# Nanobody design against a DUF6388 family protein

The site on this DUF6388 family protein from Enterobacteriaceae poses a mixed chemical problem. Its helices and an adjoining loop place hydrophobic side chains among charged ones, so a binder must cover oily surface without burying a charge unpaired. All structures and binding outcomes here come from computation, not measurement.

Target sequence: MKTRKQCFEDARQLFISSNQVFIENIQNDAKSIASILGITEDDFINEEVNKAFMKHLDTLPGNSTVRIIEMMAPDEATKKALLLEYYQEISSVLGIPFETYLKENHITL

Starting nanobody (VHH): EVQLVESGGGLVQTGDSLRLSCAASGSSLRILIAAWFRQAPGKQRELVARVLSDSSPAYADFAKVRFTISRDTAKQTVYLQMSSLRPEDTAVYYCAVLDFFGAYWGQGTQVTVSS

Co-folded model of the target and the binder:
Amino acid sequence: MKTRKQCFEDARQLFISSNQVFIENIQNDAKSIASILGITEDDFINEEVNKAFMKHLDTLPGNSTVRIIEMMAPDEATKKALLLEYYQEISSVLGIPFETYLKENHITL
Amino acid sequence: EVQLVESGGGLVQTGDSLRLSCAASGSSLRILIAAWFRQAPGKQRELVARVLSDSSPAYADFAKVRFTISRDTAKQTVYLQMSSLRPEDTAVYYCAVLDFFGAYWGQGTQVTVSS
């Protein structure tokens, strides 16, 4: 089954392919900046792309994780399973019962 | 993979202060939620404090006055400042974080408060 990490990577690759001029600018900057920072060109590029992608996700309405799952899950069964997993993880880290989290946030799966 | 490194636990006296640290390392992109839990012997794990990325912290009733959660986003580190420690605060303290990829838990750090 497709994972949340795979959904994230698919969305990231779509972002890259849709913003090629921006990505080329990052690649050109890496040639001069990475050695100054003491990192590889690939590490510089990866960090800058990740920052830009996360900023892009912040422009989307609602929860970024939910949006990526909705966009990248291959079918309804996988989408529901990934959302369930995510909401269970949120509730556990918040220290509240799962059913309470769903009720208070008006989530129906 | 995100790894959480907890530190700052130990044996202290009633009334002492202690600062716990939880450093997130590895491939974490952005921590969305950070929390501290504790588990005393024979008891269920319980929330101590939590903080969302841009919200005021929330605390369990026993922690509201004596404990402070904070975070340093530049260092990806979460802290729990504990003051006026009491023997009933004796527990294993766990750090938990949520990022985009999942929820992660530290190994726990022992805090022991003697009378």

Numbering runs sequentially along each chain rather than following an antibody scheme. Each candidate is built on and compared with the template, the best design so far, and every change is in the binder.

1. Following A96G and L98F in CDR3, predicted binding is greatly reduced. A96 originally rests on target V93, and L98 on target E89 and I90. No reliable complex emerges, so lost contact at 96 cannot be separated from added bulk at 98.

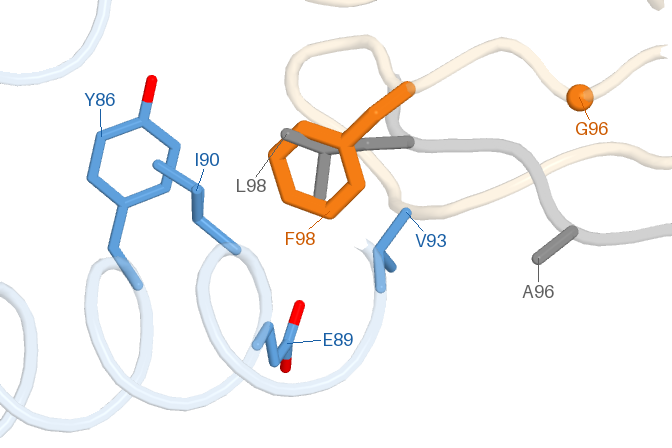
L98F and A96G near target Y86, E89, I90 and V93, with old side chains gray, new ones orange and target residues blue. Only one of the repeated predictions is pictured each time, with dashes for its possible hydrogen bonds; the discussion ignores those that don't recur across predictions.

2. With L98P, F100L and F101S, the binder is predicted to grip far worse. The template's F100 lies against target F8, T65 and I68, and F101 against target K5 and F8. Removing both rings while proline constrains CDR3 plausibly dismantles this patch, though no dependable model shows it.

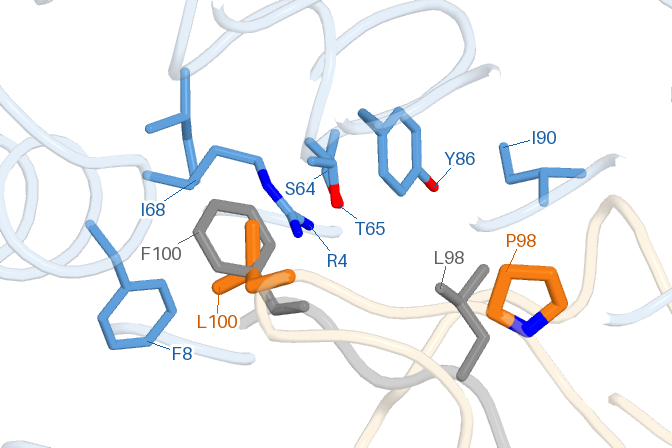
F100L and L98P near target R4, F8, T65, I68 and I90.

3. For A35S in CDR1 and L52E in CDR2, predicted binding moves upward. S35 keeps alanine's contact with target V93 and adds a hydrogen bond to its backbone, while E52 touches target L94 as leucine did. The new bond is a plausible cause, but neither change is tested alone. Both enter the template.

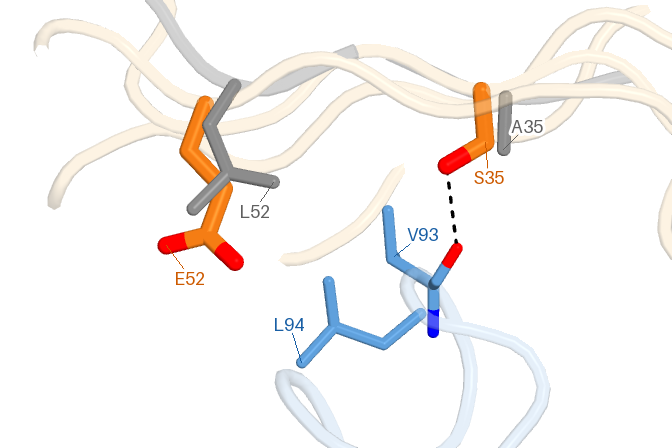
A35S and L52E beside target V93 and L94.

4. Where L32N, F100Q and G102N are made, predicted affinity drops sharply. F100 spans target F8, M54, L57, S64, T65 and I68. Glutamine keeps the F8 contact but otherwise offers only a backbone hydrogen bond to target T65, replacing one to R4. Positions 32 and 102 are marginal contacts, so losing the ring's hydrophobic coverage seems the likeliest cause.

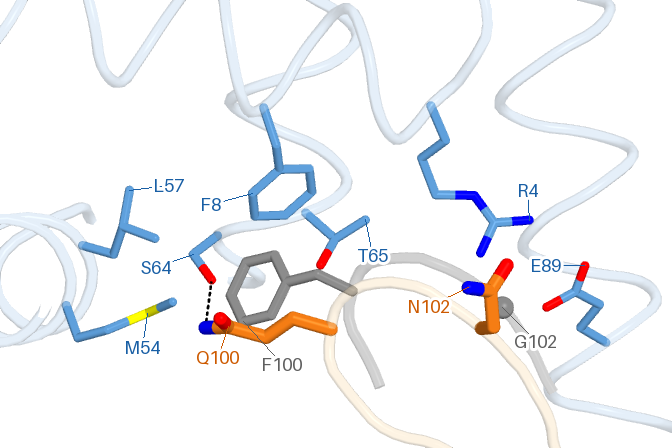
F100Q and G102N near target R4, F8, M54, T65 and E89.

5. Owing to A96R, L98F and G102W, the predicted complex weakens severely. A96 and L98 sit against target V93, and G102 skims target R4 and E89. Enlarging all three may crowd CDR3, but the modelled placement is too uncertain to confirm that.

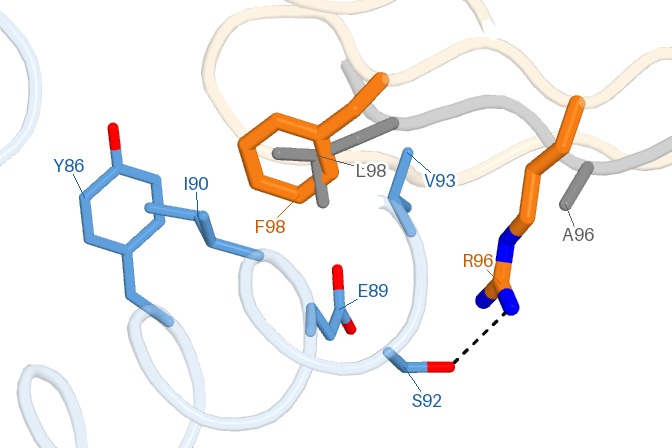
L98F and A96R near target Y86, E89, I90 and V93.

6. When R50M, G102Q and A103Y are introduced, predicted binding declines steeply, with no trustworthy docking. In the template, R50 of CDR2 lies on target L94 and hydrogen-bonds to its backbone, which methionine's side chain cannot do. Tyrosine also adds bulk where A103 meets target E89, so the blame may be shared.

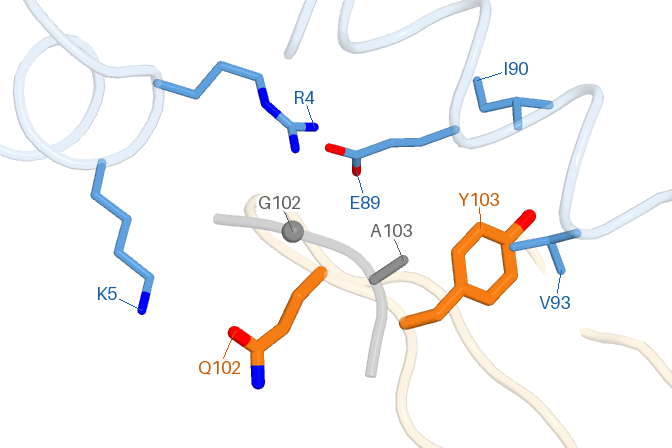
A103Y and G102Q near target R4, K5, E89 and V93.

7. Following A34G and V97I, predicted binding is essentially unaltered. Position 34 makes no lasting contact in either form, and isoleucine brushes target V93 just as valine does. The template stays.

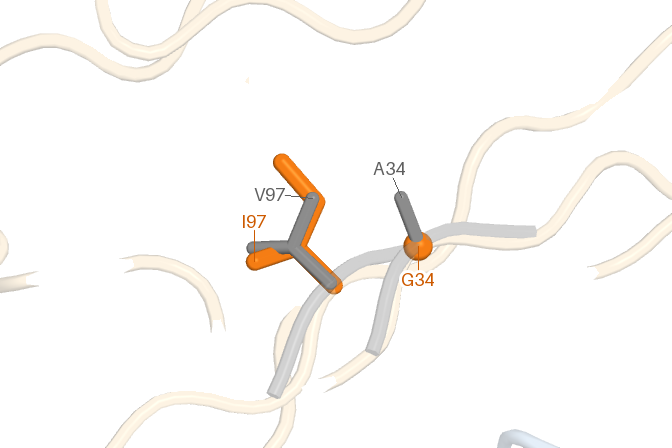
V97I and A34G, with no target residue close enough to draw.

8. With R30L, L32I and F101L, the modelled grip is worse. Leucine forfeits the salt bridge from R30 in CDR1 to target D58. L101 still meets target K5 and F8, and position 32 stays peripheral. The lost charge pair is the clearest suspect, although the smaller side chain at 101 may contribute.

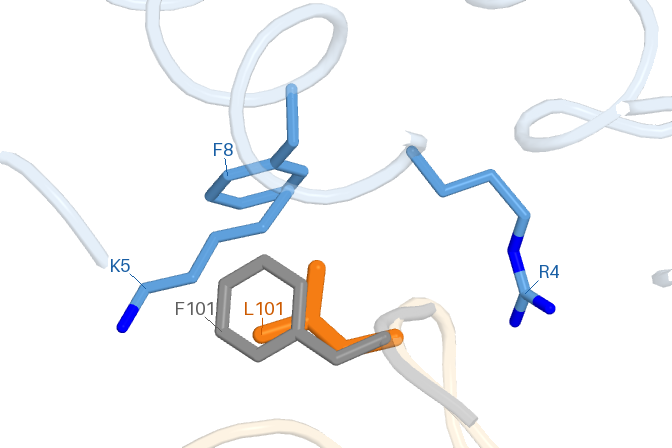
F101L beside target R4, K5 and F8.

9. For I33T and A103R, predicted binding heads downward. R103 keeps alanine's contact with target E89, reaches target S92 and V93, and hydrogen-bonds to S92. T33 still meets target V93 and L94, but brings a hydroxyl to a hydrophobic surface. That mismatch, or the cost of accommodating arginine, may outweigh the added contacts.

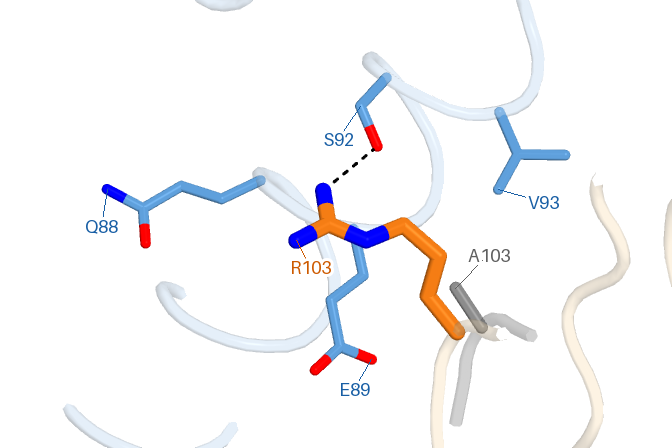
A103R beside target Q88, E89, S92 and V93.

10. Where I33V and E52H are made, predicted affinity is preserved. V33 retains target V93 and L94 and adds I90, while H52 only grazes the L94 that glutamate rests on. Binder F100 and F101 lose some contacts, though F100 gains one with target R4. Valine is threonine's size, which suggests that polarity matters more than length at 33. Neither change is kept.

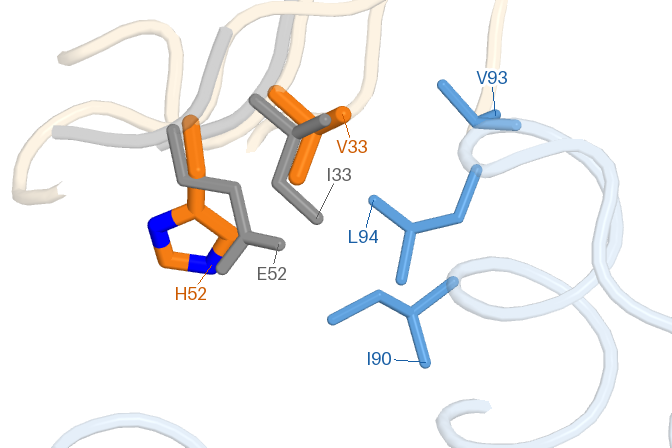
I33V and E52H beside target I90, V93 and L94.

11. Owing to L29M and L98F, the predicted complex weakens greatly. M29 in CDR1 loses leucine's contact with target F8. F98 adds target Y86 to E89, I90 and V93, but binder F100 loses its backbone hydrogen bond to target R4. The larger ring may displace CDR3, though the loss at 29 could matter as much.

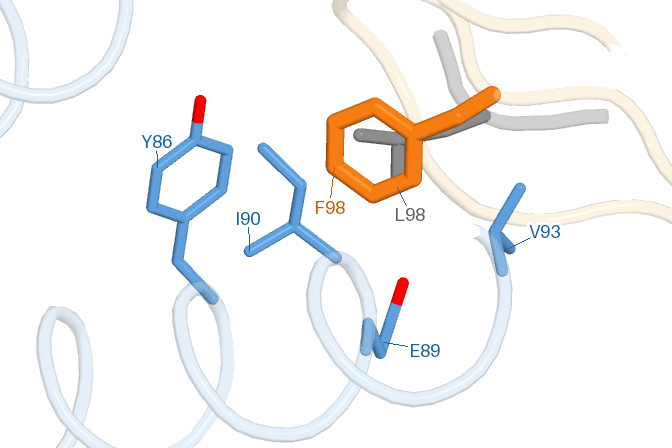
L98F beside target Y86, E89, I90 and V93.

12. When R30W, S35A and G102L are introduced, predicted binding falls heavily, and no convincing arrangement is found. The new side chains can form neither the salt bridge to target D58 nor the hydrogen bond to target V93. Since the starting design docks with A35, that reversion alone probably cannot explain the collapse.

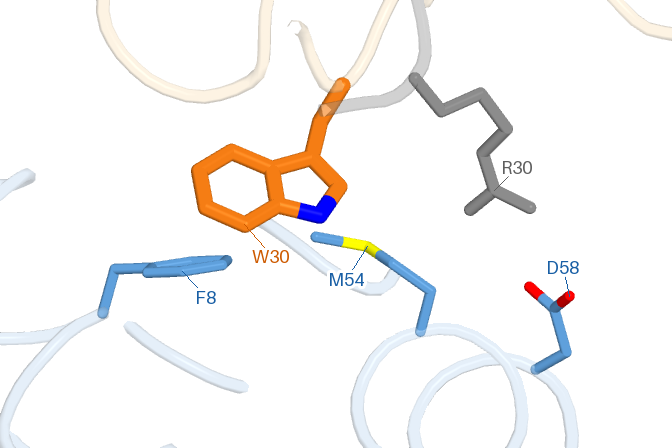
R30W near target F8, M54 and D58, with the variant laid onto the earlier design's pose.

13. Following S35R and A103K, predicted binding is sharply reduced. Both original residues are small and sit directly against the target, S35 at V93 and A103 at E89. Long cationic side chains may not fit, even with that glutamate nearby, but there is no credible model to inspect.

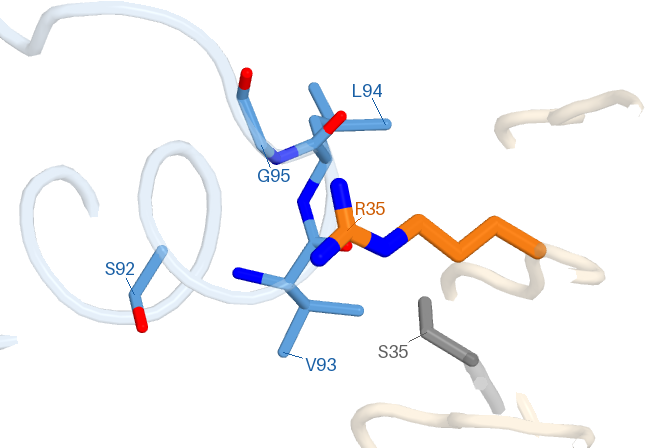
S35R near target S92, V93, L94 and G95.

14. With S28T and V97E, the binder is expected to grip about the same. T28 gives up serine's faint contact with target E47 and N50, E97 skims target V93 as valine does, and binder I33 picks up target I90. Tolerance of a charge suggests that side chain 97 lies largely outside the interface. The template is retained.

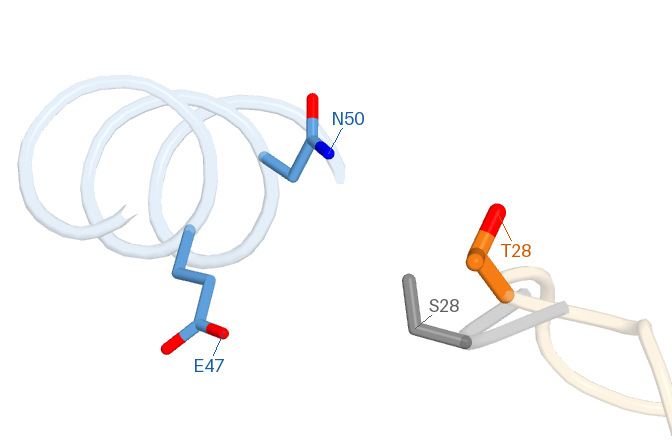
S28T near target E47 and N50.

15. For S28T in CDR1 with S55G and P57T in CDR2, predicted binding goes up. None of the new residues holds a lasting target contact, and only the old S28 made even a faint one. Binder I33 gains target I90, as it also does in the neutral candidate 14, so contacts do not explain the gain. An effect on CDR2 shape is possible. All three changes are carried forward.

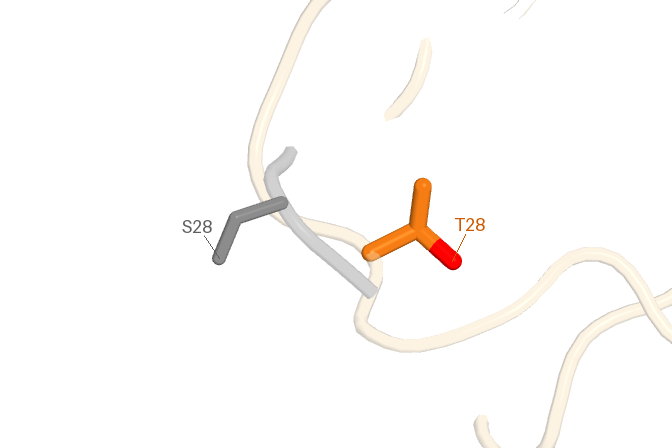
S28T, with the old binder laid onto the new pose and no target residue close enough to draw.

16. Where L98F, F101E and A103G are made, predicted affinity plunges, leaving no secure placement. Glutamate replaces a ring lying against target K5 and F8, and the nearby lysine apparently offers too little compensation. The other changes add bulk at 98 and strip the methyl from A103, which touches target E89 and now forms a backbone hydrogen bond with it.

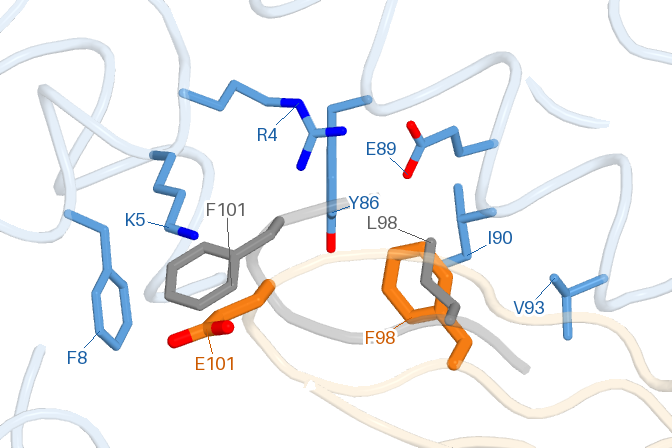
L98F and F101E near target K5, F8, E89, I90 and V93.

17. Owing to I33R and F100V, the predicted complex weakens drastically and cannot be modelled reliably. Arginine brings charge to where I33 meets target I90, V93 and L94, and valine is probably too short to span target F8, M54 and I68 as F100 does. Either could be enough.

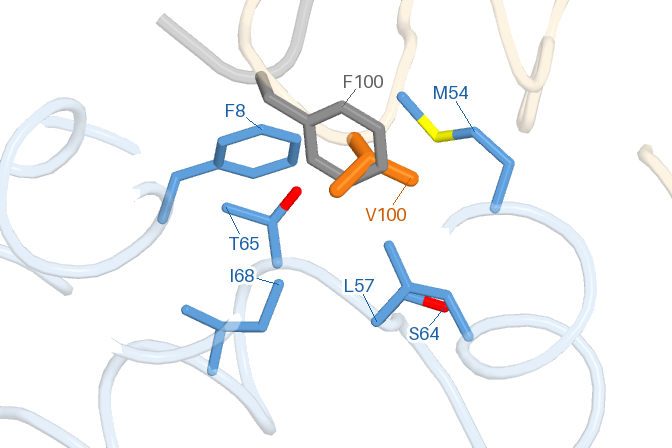
F100V near target F8, M54, L57, T65 and I68.

18. When L98F and A103N are introduced, predicted binding declines severely, without a dependable structure. Both enlarge residues that rest on target E89, where room may be limited. Every candidate carrying L98F fares far worse, although it never appears alone.

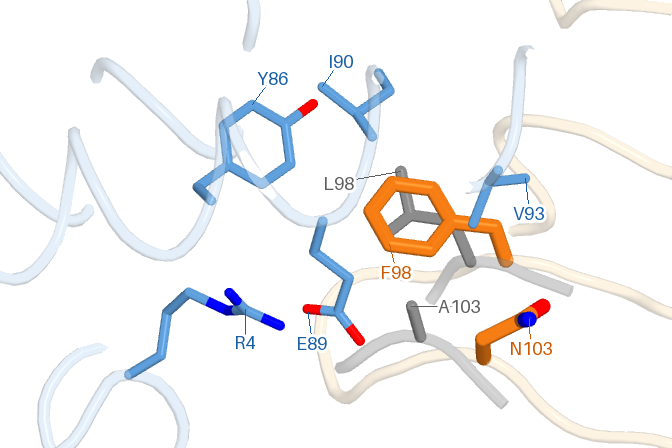
L98F and A103N near target Y86, E89, I90 and V93.

19. Following L29P and A34G, predicted binding is enhanced. P29 keeps leucine's contact with target F8 and exchanges target N50 for the hydrophobic M54, perhaps also stiffening CDR1. G34 remains out of contact and is neutral alongside V97I in candidate 7, so proline is the likelier contributor, though it is not isolated. Both changes are kept.

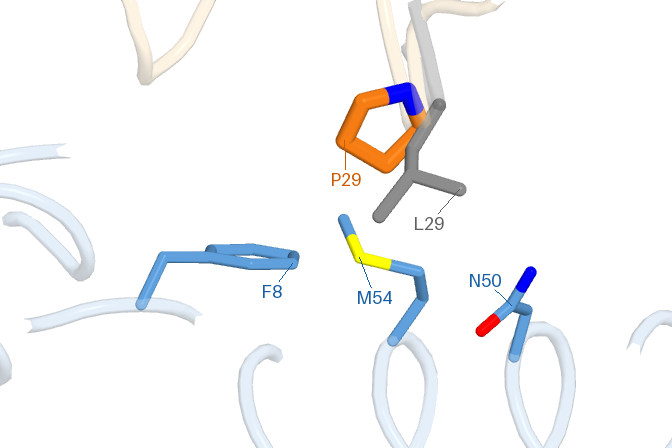
L29P beside target F8, N50 and M54.

Candidate 19 is the best design overall, combining S28T, L29P, A34G, A35S, L52E, S55G and P57T. It is predicted to bind far better than the start, with a confidently modelled interface.

Final sequence: EVQLVESGGGLVQTGDSLRLSCAASGSTPRILIGSWFRQAPGKQRELVARVESDGSTAYADFAKVRFTISRDTAKQTVYLQMSSLRPEDTAVYYCAVLDFFGAYWGQGTQVTVSS

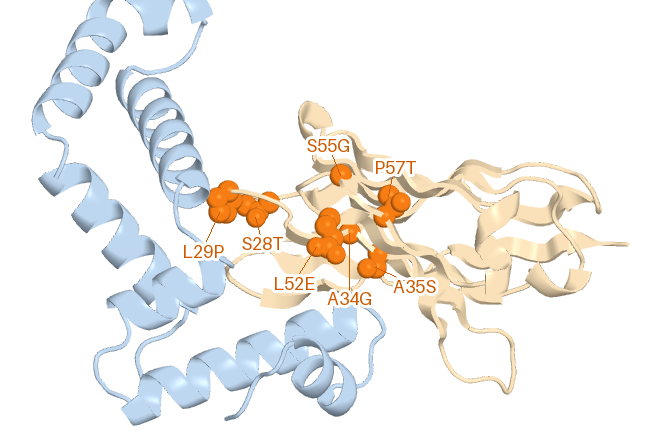
The final complex, with the target pale blue, the binder pale orange and side chains that differ from the start as orange spheres.

The predictions favor hydrophobic coverage of two target patches. Around target F8, M54 and I68, they favor phenylalanines at binder 100 and 101 and a compact proline at 29, with R30 pairing with target D58 at the edge. Along target E89 to G95, they favor isoleucine or valine at binder 33, leucine at 98 and small residues at 96 and 103, supported by framework F37 and L47. Binder S35 and R50 suit the available backbone of target V93 and L94, while backbone hydrogen bonds link binder F100 to target R4 and A103 to target E89.

Binder 34, 52 and 97 appear more forgiving. The changes to avoid, inferred from combinations rather than single changes, are phenylalanine at 98, large residues at 35, 96, 102 or 103, polar residues at 33, 100 or 101, smaller side chains at 100, and loss of either arginine at 30 or 50.